Designing a nanobody against the UPF0102 protein A2Z12_06245

The target is A2Z12_06245, a UPF0102 protein from unclassified Actinomycetota, and the sequence used may be one domain of it.

Target sequence: MQASRRHLGAVGESVALGFLSRRGARLVARNLACPCGEIDLLVSVDGLLVAVEVKTRVGGDPADQFTVAKQRAMREAAASLHPRPDRVDLVTVRFDRSGATMRWIRSVL

Starting nanobody: DVQLQESGGGLVQAGGSLRLSCAASGSIDSFNLMGWWRQAPGKEREFVARIDSGGFIKLADSVKGRFTISIDSAENTLALQMNRLKPEDTAVYYCNAIEQKEYWGQGTQVTVSS

The site spans strands bearing the target's R26, V28, L32, A33, L42, S44, L49 and D86, and a loop bearing L81, H82 and P83. Residues are numbered sequentially along each chain, not by an antibody scheme. All structures and changes in binding described here are computed, and none has been checked by experiment. Each round mutates the working design, the best so far, and is compared with it.

Round 1. E99L + E102S changes the binder's CDR3. E99 only grazes the target's A29 and L32, while E102 packs against L81 and H82 and hydrogen bonds to both the backbone and side chain of H82. Predicted affinity falls sharply, and the starting design stays. No reliable binding arrangement emerges. Losing the hold on H82 is a plausible cause, but the two mutations cannot be separated.

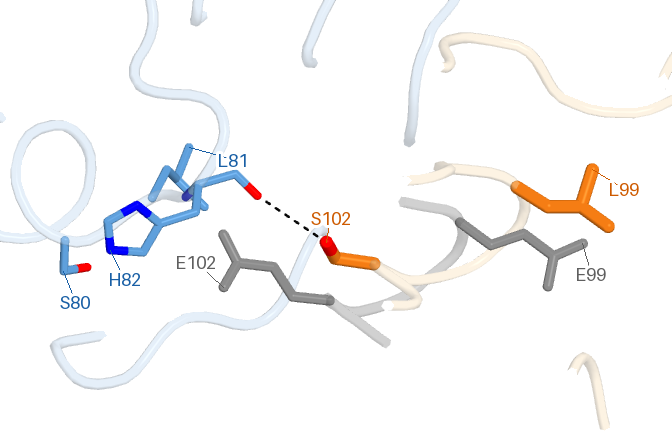
E99L + E102S near the target's S80, L81 and H82, with old side chains gray, new ones orange and target residues blue. These views use one predicted model apiece and draw its polar contacts as dashes; the discussion ignores those that don't recur across predictions.

Round 2. L33I alters a CDR1 leucine that rests on the target's V28, L49 and P83. The variant ranks lower and is dropped. Isoleucine keeps V28 and L49 but loses P83, and a new salt bridge from the binder's D52 to the target's R26 does not compensate. Branching nearer the backbone probably fits this hydrophobic patch less well.

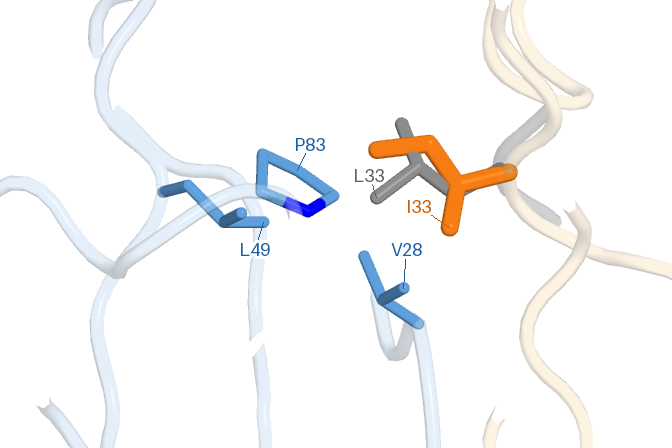
L33I beside the target's V28, L49 and P83.

Round 3. N32G removes a CDR1 side chain that packs on the target's V28 and hydrogen bonds to its backbone. Predicted affinity rises greatly, and this becomes the working design. Glycine hardly touches V28. The binder's D52 gains a salt bridge to the target's R26, while its L33 leaves V28 and its K58 loses a salt bridge to D86. Glycine may relieve crowding or allow a better loop shape, since the contacts alone do not explain the gain.

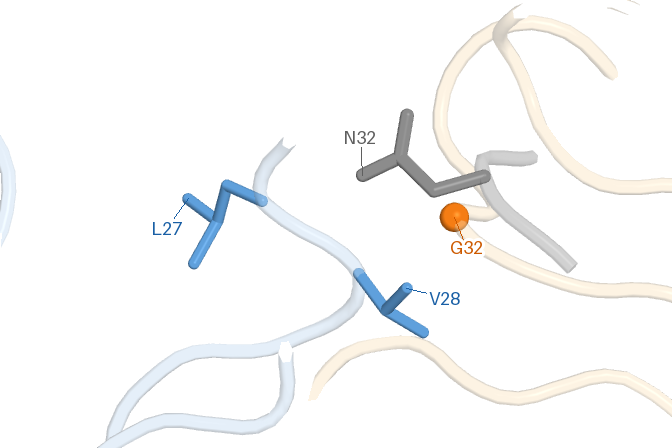
N32G beside the target's L27 and V28.

Round 4. E102L replaces the CDR3 glutamate that packs and hydrogen bonds against the target's H82. The design ranks far lower, so glutamate stays. Leucine still packs on H82, but its side chain cannot form hydrogen bonds, and the binder's I98 also loses the target's L42. Nonpolar contact alone appears insufficient here.

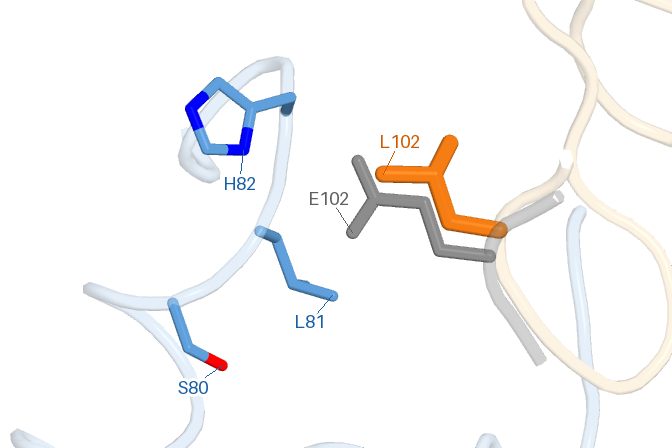
E102L with the target's S80, L81 and H82.

Round 5. R50L + Q100L changes a CDR2 arginine lying on the target's P83 and a CDR3 glutamine paired, backbone to backbone, with the target's A33. Predicted affinity falls steeply, and neither mutation is kept. L50 still packs on P83, but L100 makes no lasting contact. Leucine has the same backbone groups as glutamine, so the lost hydrogen bond suggests a shifted loop, which either mutation could have caused.

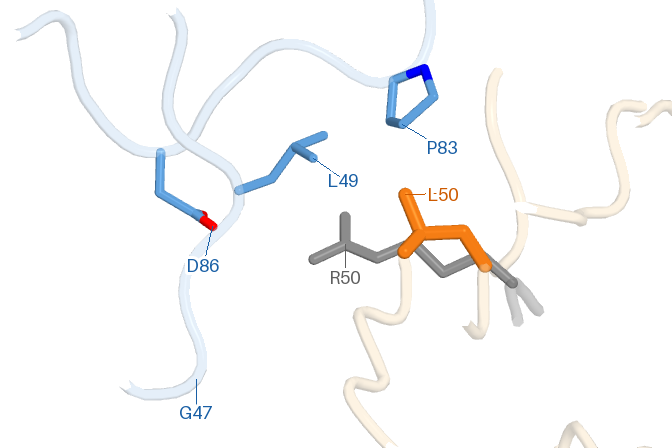
R50L with the target's G47, L49, P83 and D86.

Round 6. G32L puts a large hydrophobic side chain on the CDR1 glycine that just brushes the target's V28. The variant ranks much lower and is discarded. It cannot be placed on the target with confidence. Although leucine suits valine chemically, this position may lack the room or need glycine's backbone freedom.

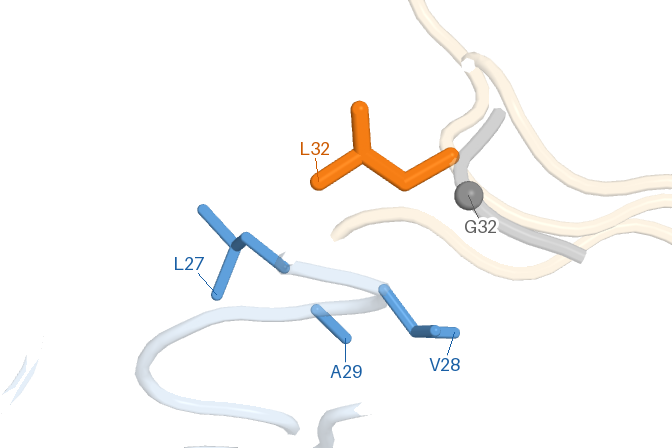
G32L near the target's L27, V28 and A29.

Round 7. E102D shortens the CDR3 side chain that hydrogen bonds to the target's H82 by one carbon, keeping its charge. Predicted affinity falls a long way, and E102 is retained. The modelled complex is too uncertain to show contacts. Negative charge by itself seems inadequate, perhaps because the carboxylate needs glutamate's reach.

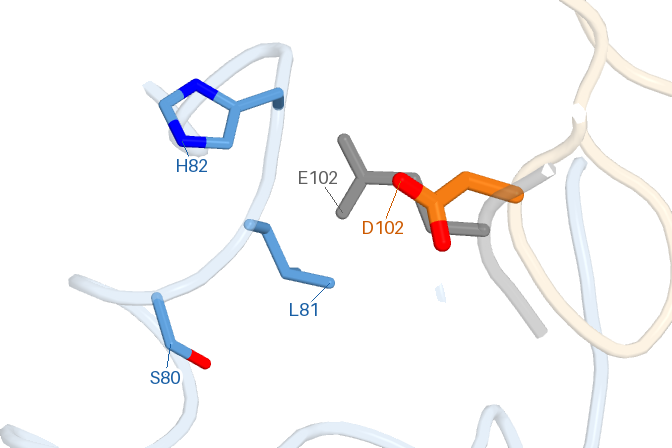
E102D near the target's S80, L81 and H82.

Round 8. D52T replaces a CDR2 aspartate that forms a salt bridge with the target's R26 and a hydrogen bond with S44. This ranks lower and is set aside. Threonine only skims S44, and the binder's I98 loses the target's L42. A neutral hydroxyl probably cannot replace a carboxylate that serves both arginine and serine.

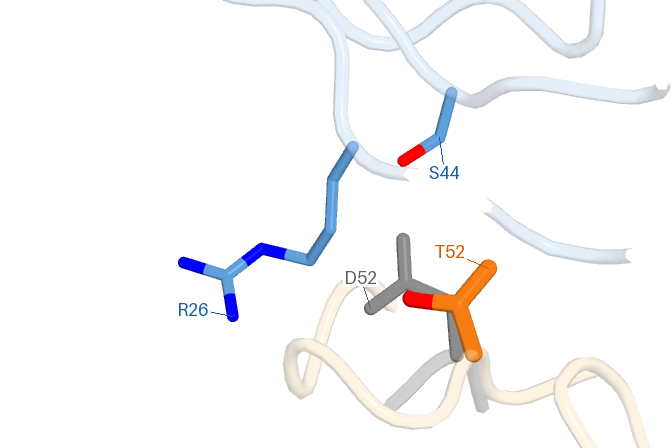
D52T with the target's R26 and S44.

Round 9. N96D + E102S alters CDR3 residues that both hydrogen bond to the backbone of the target's H82. There is a large fall in predicted affinity, and the working design is unchanged. No dependable complex is found. Aspartate lacks asparagine's hydrogen bond donor and serine lacks glutamate's length, so either could weaken the hold on this loop.

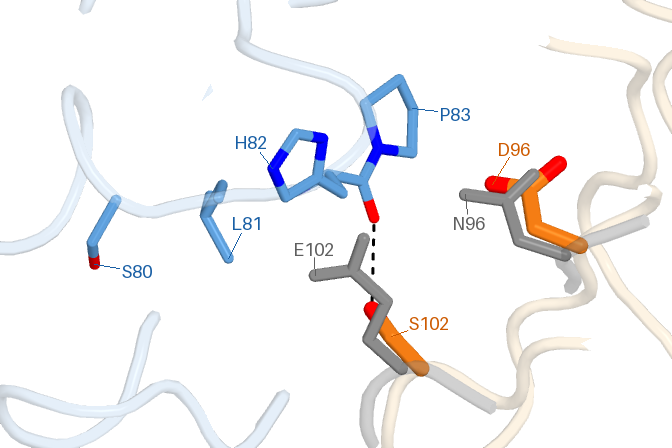
N96D + E102S near the target's S80, L81, H82 and P83.

Round 10. I98Y enlarges a CDR3 residue that packs on the target's L32 and L42. The result ranks far lower, and isoleucine stays. Tyrosine keeps those contacts, adds V28 and H82, and hydrogen bonds to the H82 backbone. Meanwhile, the binder's L33 trades P83 for V28. The ring may disturb neighboring packing, so a residue that touches more need not make a better design.

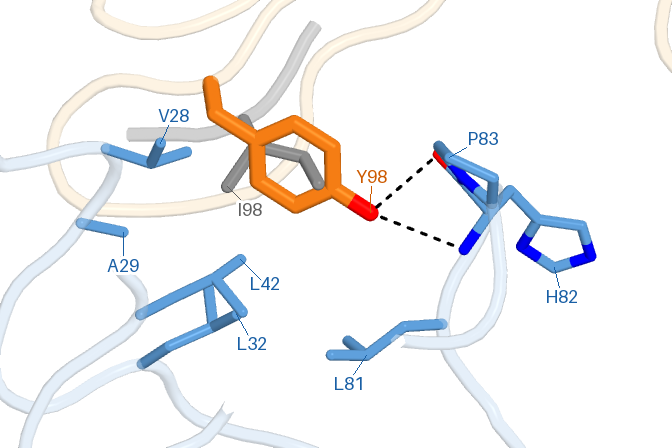
I98Y among the target's V28, L32, L42, H82 and P83.

Round 11. D52H + E102S replaces the CDR2 partner of the target's R26 and S44 along with the CDR3 partner of H82. Predicted affinity falls heavily, and both are rejected. The binder has no convincing position on the target. Removing carboxylates from separate parts of the interface may be responsible, though the share of each is unknown.

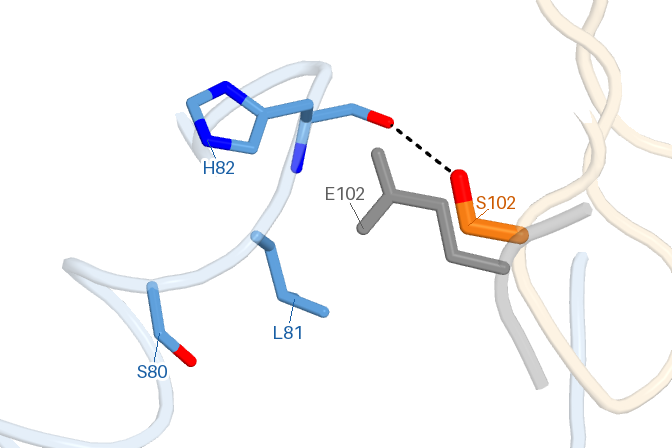
E102S near the target's S80, L81 and H82.

Round 12. L33Y + I98R changes the CDR1 leucine on the target's L49 and P83 and the CDR3 isoleucine on its L32 and L42. The pair ranks much lower and is not kept. No trustworthy arrangement is predicted. Tyrosine may be too bulky, and arginine's charge may be costly among leucines, but neither is tested alone.

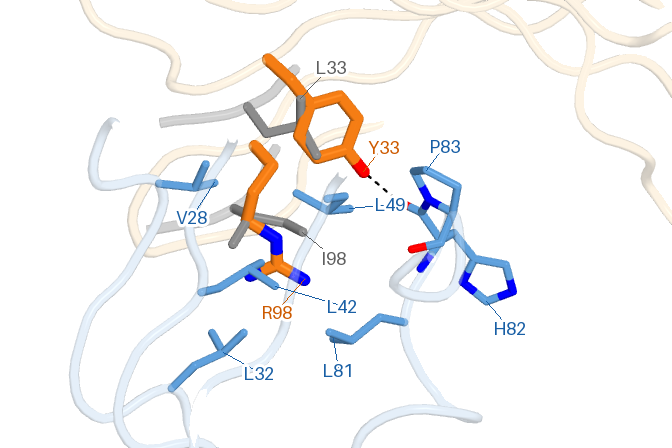
L33Y + I98R near the target's L32, L42, L49 and P83.

Round 13. E102T puts a short, branched, polar residue in place of the CDR3 glutamate bonded to the target's H82. Predicted affinity falls, and glutamate remains. Threonine makes only glancing contact with the target's L32 and H82, while the binder's L33 gains V28 and its I98 loses L42. The missing hydrogen bonds probably matter, although the contacts do not explain why the loss is milder than with leucine or aspartate.

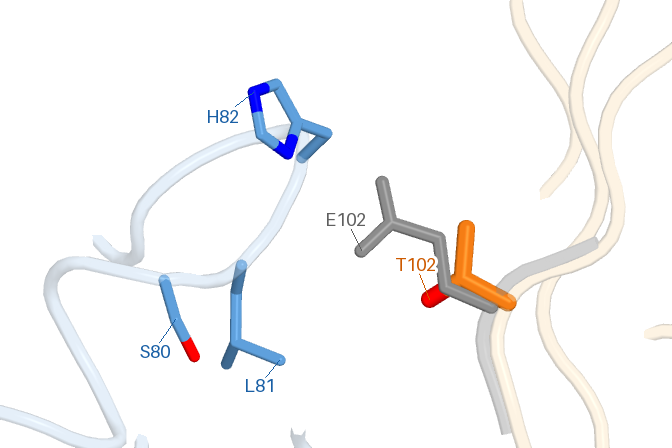
E102T with the target's S80, L81 and H82.

Round 14. R50Y + E99Y replaces the CDR2 arginine on the target's P83 and the CDR3 glutamate that grazes its A29 and L32. The variant ranks higher, and both mutations enter the working design. Y50 packs on P83, Y99 remains at the fringe, and the binder's K58 regains its salt bridge with the target's D86. Aromatic rings often pack well on proline, but this round cannot assign the gain to either mutation.

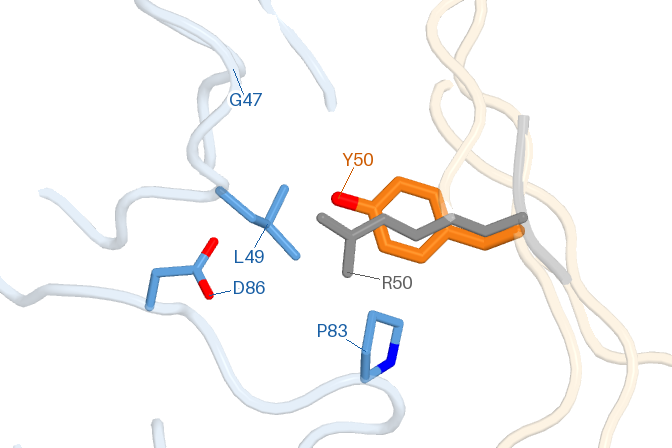
R50Y with the target's G47, L49, P83 and D86.

Round 15. Y50R returns arginine to the CDR2 position on the target's P83, leaving the binder's Y99 in place. Predicted affinity falls sharply, so Y50 stays. Arginine still packs on P83, but the salt bridge from the binder's K58 to the target's D86 disappears. This isolates the value of Y50 in this design. Its ring may fit proline better, or a neutral neighbor may leave K58 freer to pair with D86.

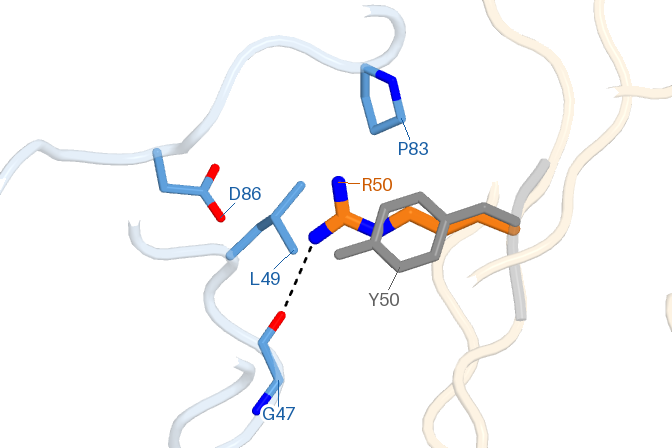
Y50R with the target's G47, L49, P83 and D86.

Round 16. L33Y + I98Y puts rings in place of the CDR1 leucine on the target's L49 and P83 and the CDR3 isoleucine on its L32 and L42. The design ranks far lower and is dropped. Y33 keeps only P83, while Y98 adds packing on L81 and hydrogen bonds to the backbone of H82 and P83. The binder's K58 loses D86, and its E102 no longer packs on L81. Crowding is a plausible cause, consistent with round 10.

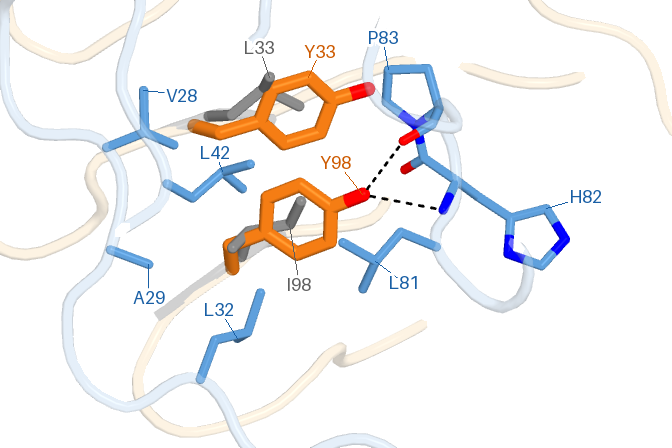
L33Y + I98Y among the target's L32, L42, L81, H82 and P83.

Round 17. G32T adds a small polar side chain to the CDR1 glycine at the edge of the target's V28. Predicted affinity falls by a wide margin, and glycine is kept. Threonine packs on V28 and hydrogen bonds to its backbone, as the original asparagine did, while the binder's I98 loses the target's L42. Asparagine, leucine and threonine all trail glycine, suggesting that space or backbone freedom matters more here than direct contact.

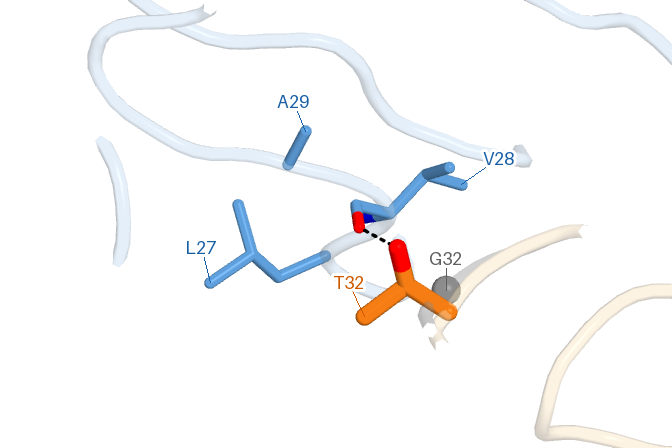
G32T beside the target's L27, V28 and A29.

The best design comes from round 14 and carries N32G + R50Y + E99Y. It ranks far higher than the start, and its interface is predicted with confidence.

Final nanobody: DVQLQESGGGLVQAGGSLRLSCAASGSIDSFGLMGWWRQAPGKEREFVAYIDSGGFIKLADSVKGRFTISIDSAENTLALQMNRLKPEDTAVYYCNAIYQKEYWGQGTQVTVSS

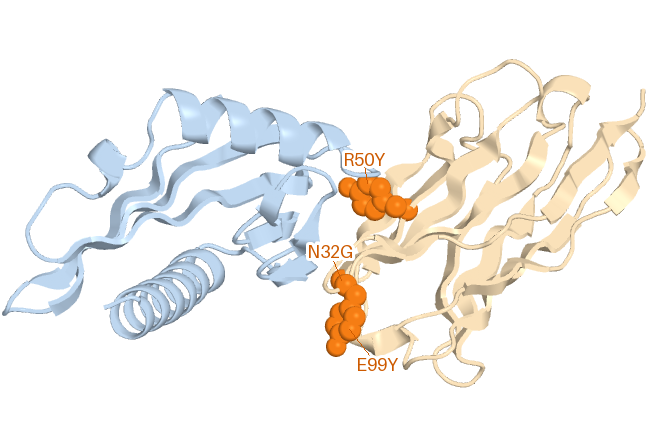
The final complex, with the target pale blue, the binder pale orange and side chains that differ from the start as orange spheres.

Against this target, the predictions favor a binder that surrounds H82 and P83. At H82, the binder's E102 supplies a long, hydrogen-bonding side chain that leucine, aspartate and threonine fail to match. Its N96 bonds to the H82 backbone, and framework residues W37 and W104 pack alongside. Against P83, the binder's position 50 favors tyrosine over arginine, while Y99 has no demonstrated benefit of its own.

On the strands, the predictions favor aliphatic side chains: the binder's L33 on the target's L49 and neighboring P83, and its I98 on L32 and L42. Complementary charges accompany them, with the binder's D52 facing R26 and S44 and its K58 facing D86. The binder's Q100 pairs with the backbone of the target's A33, and its position 32 does best as glycine. The changes to avoid are a side chain at 32, bulky replacements at 33 and 98, and loss of the carboxylate at 52 or the glutamate at 102, even when the replacement makes new contacts.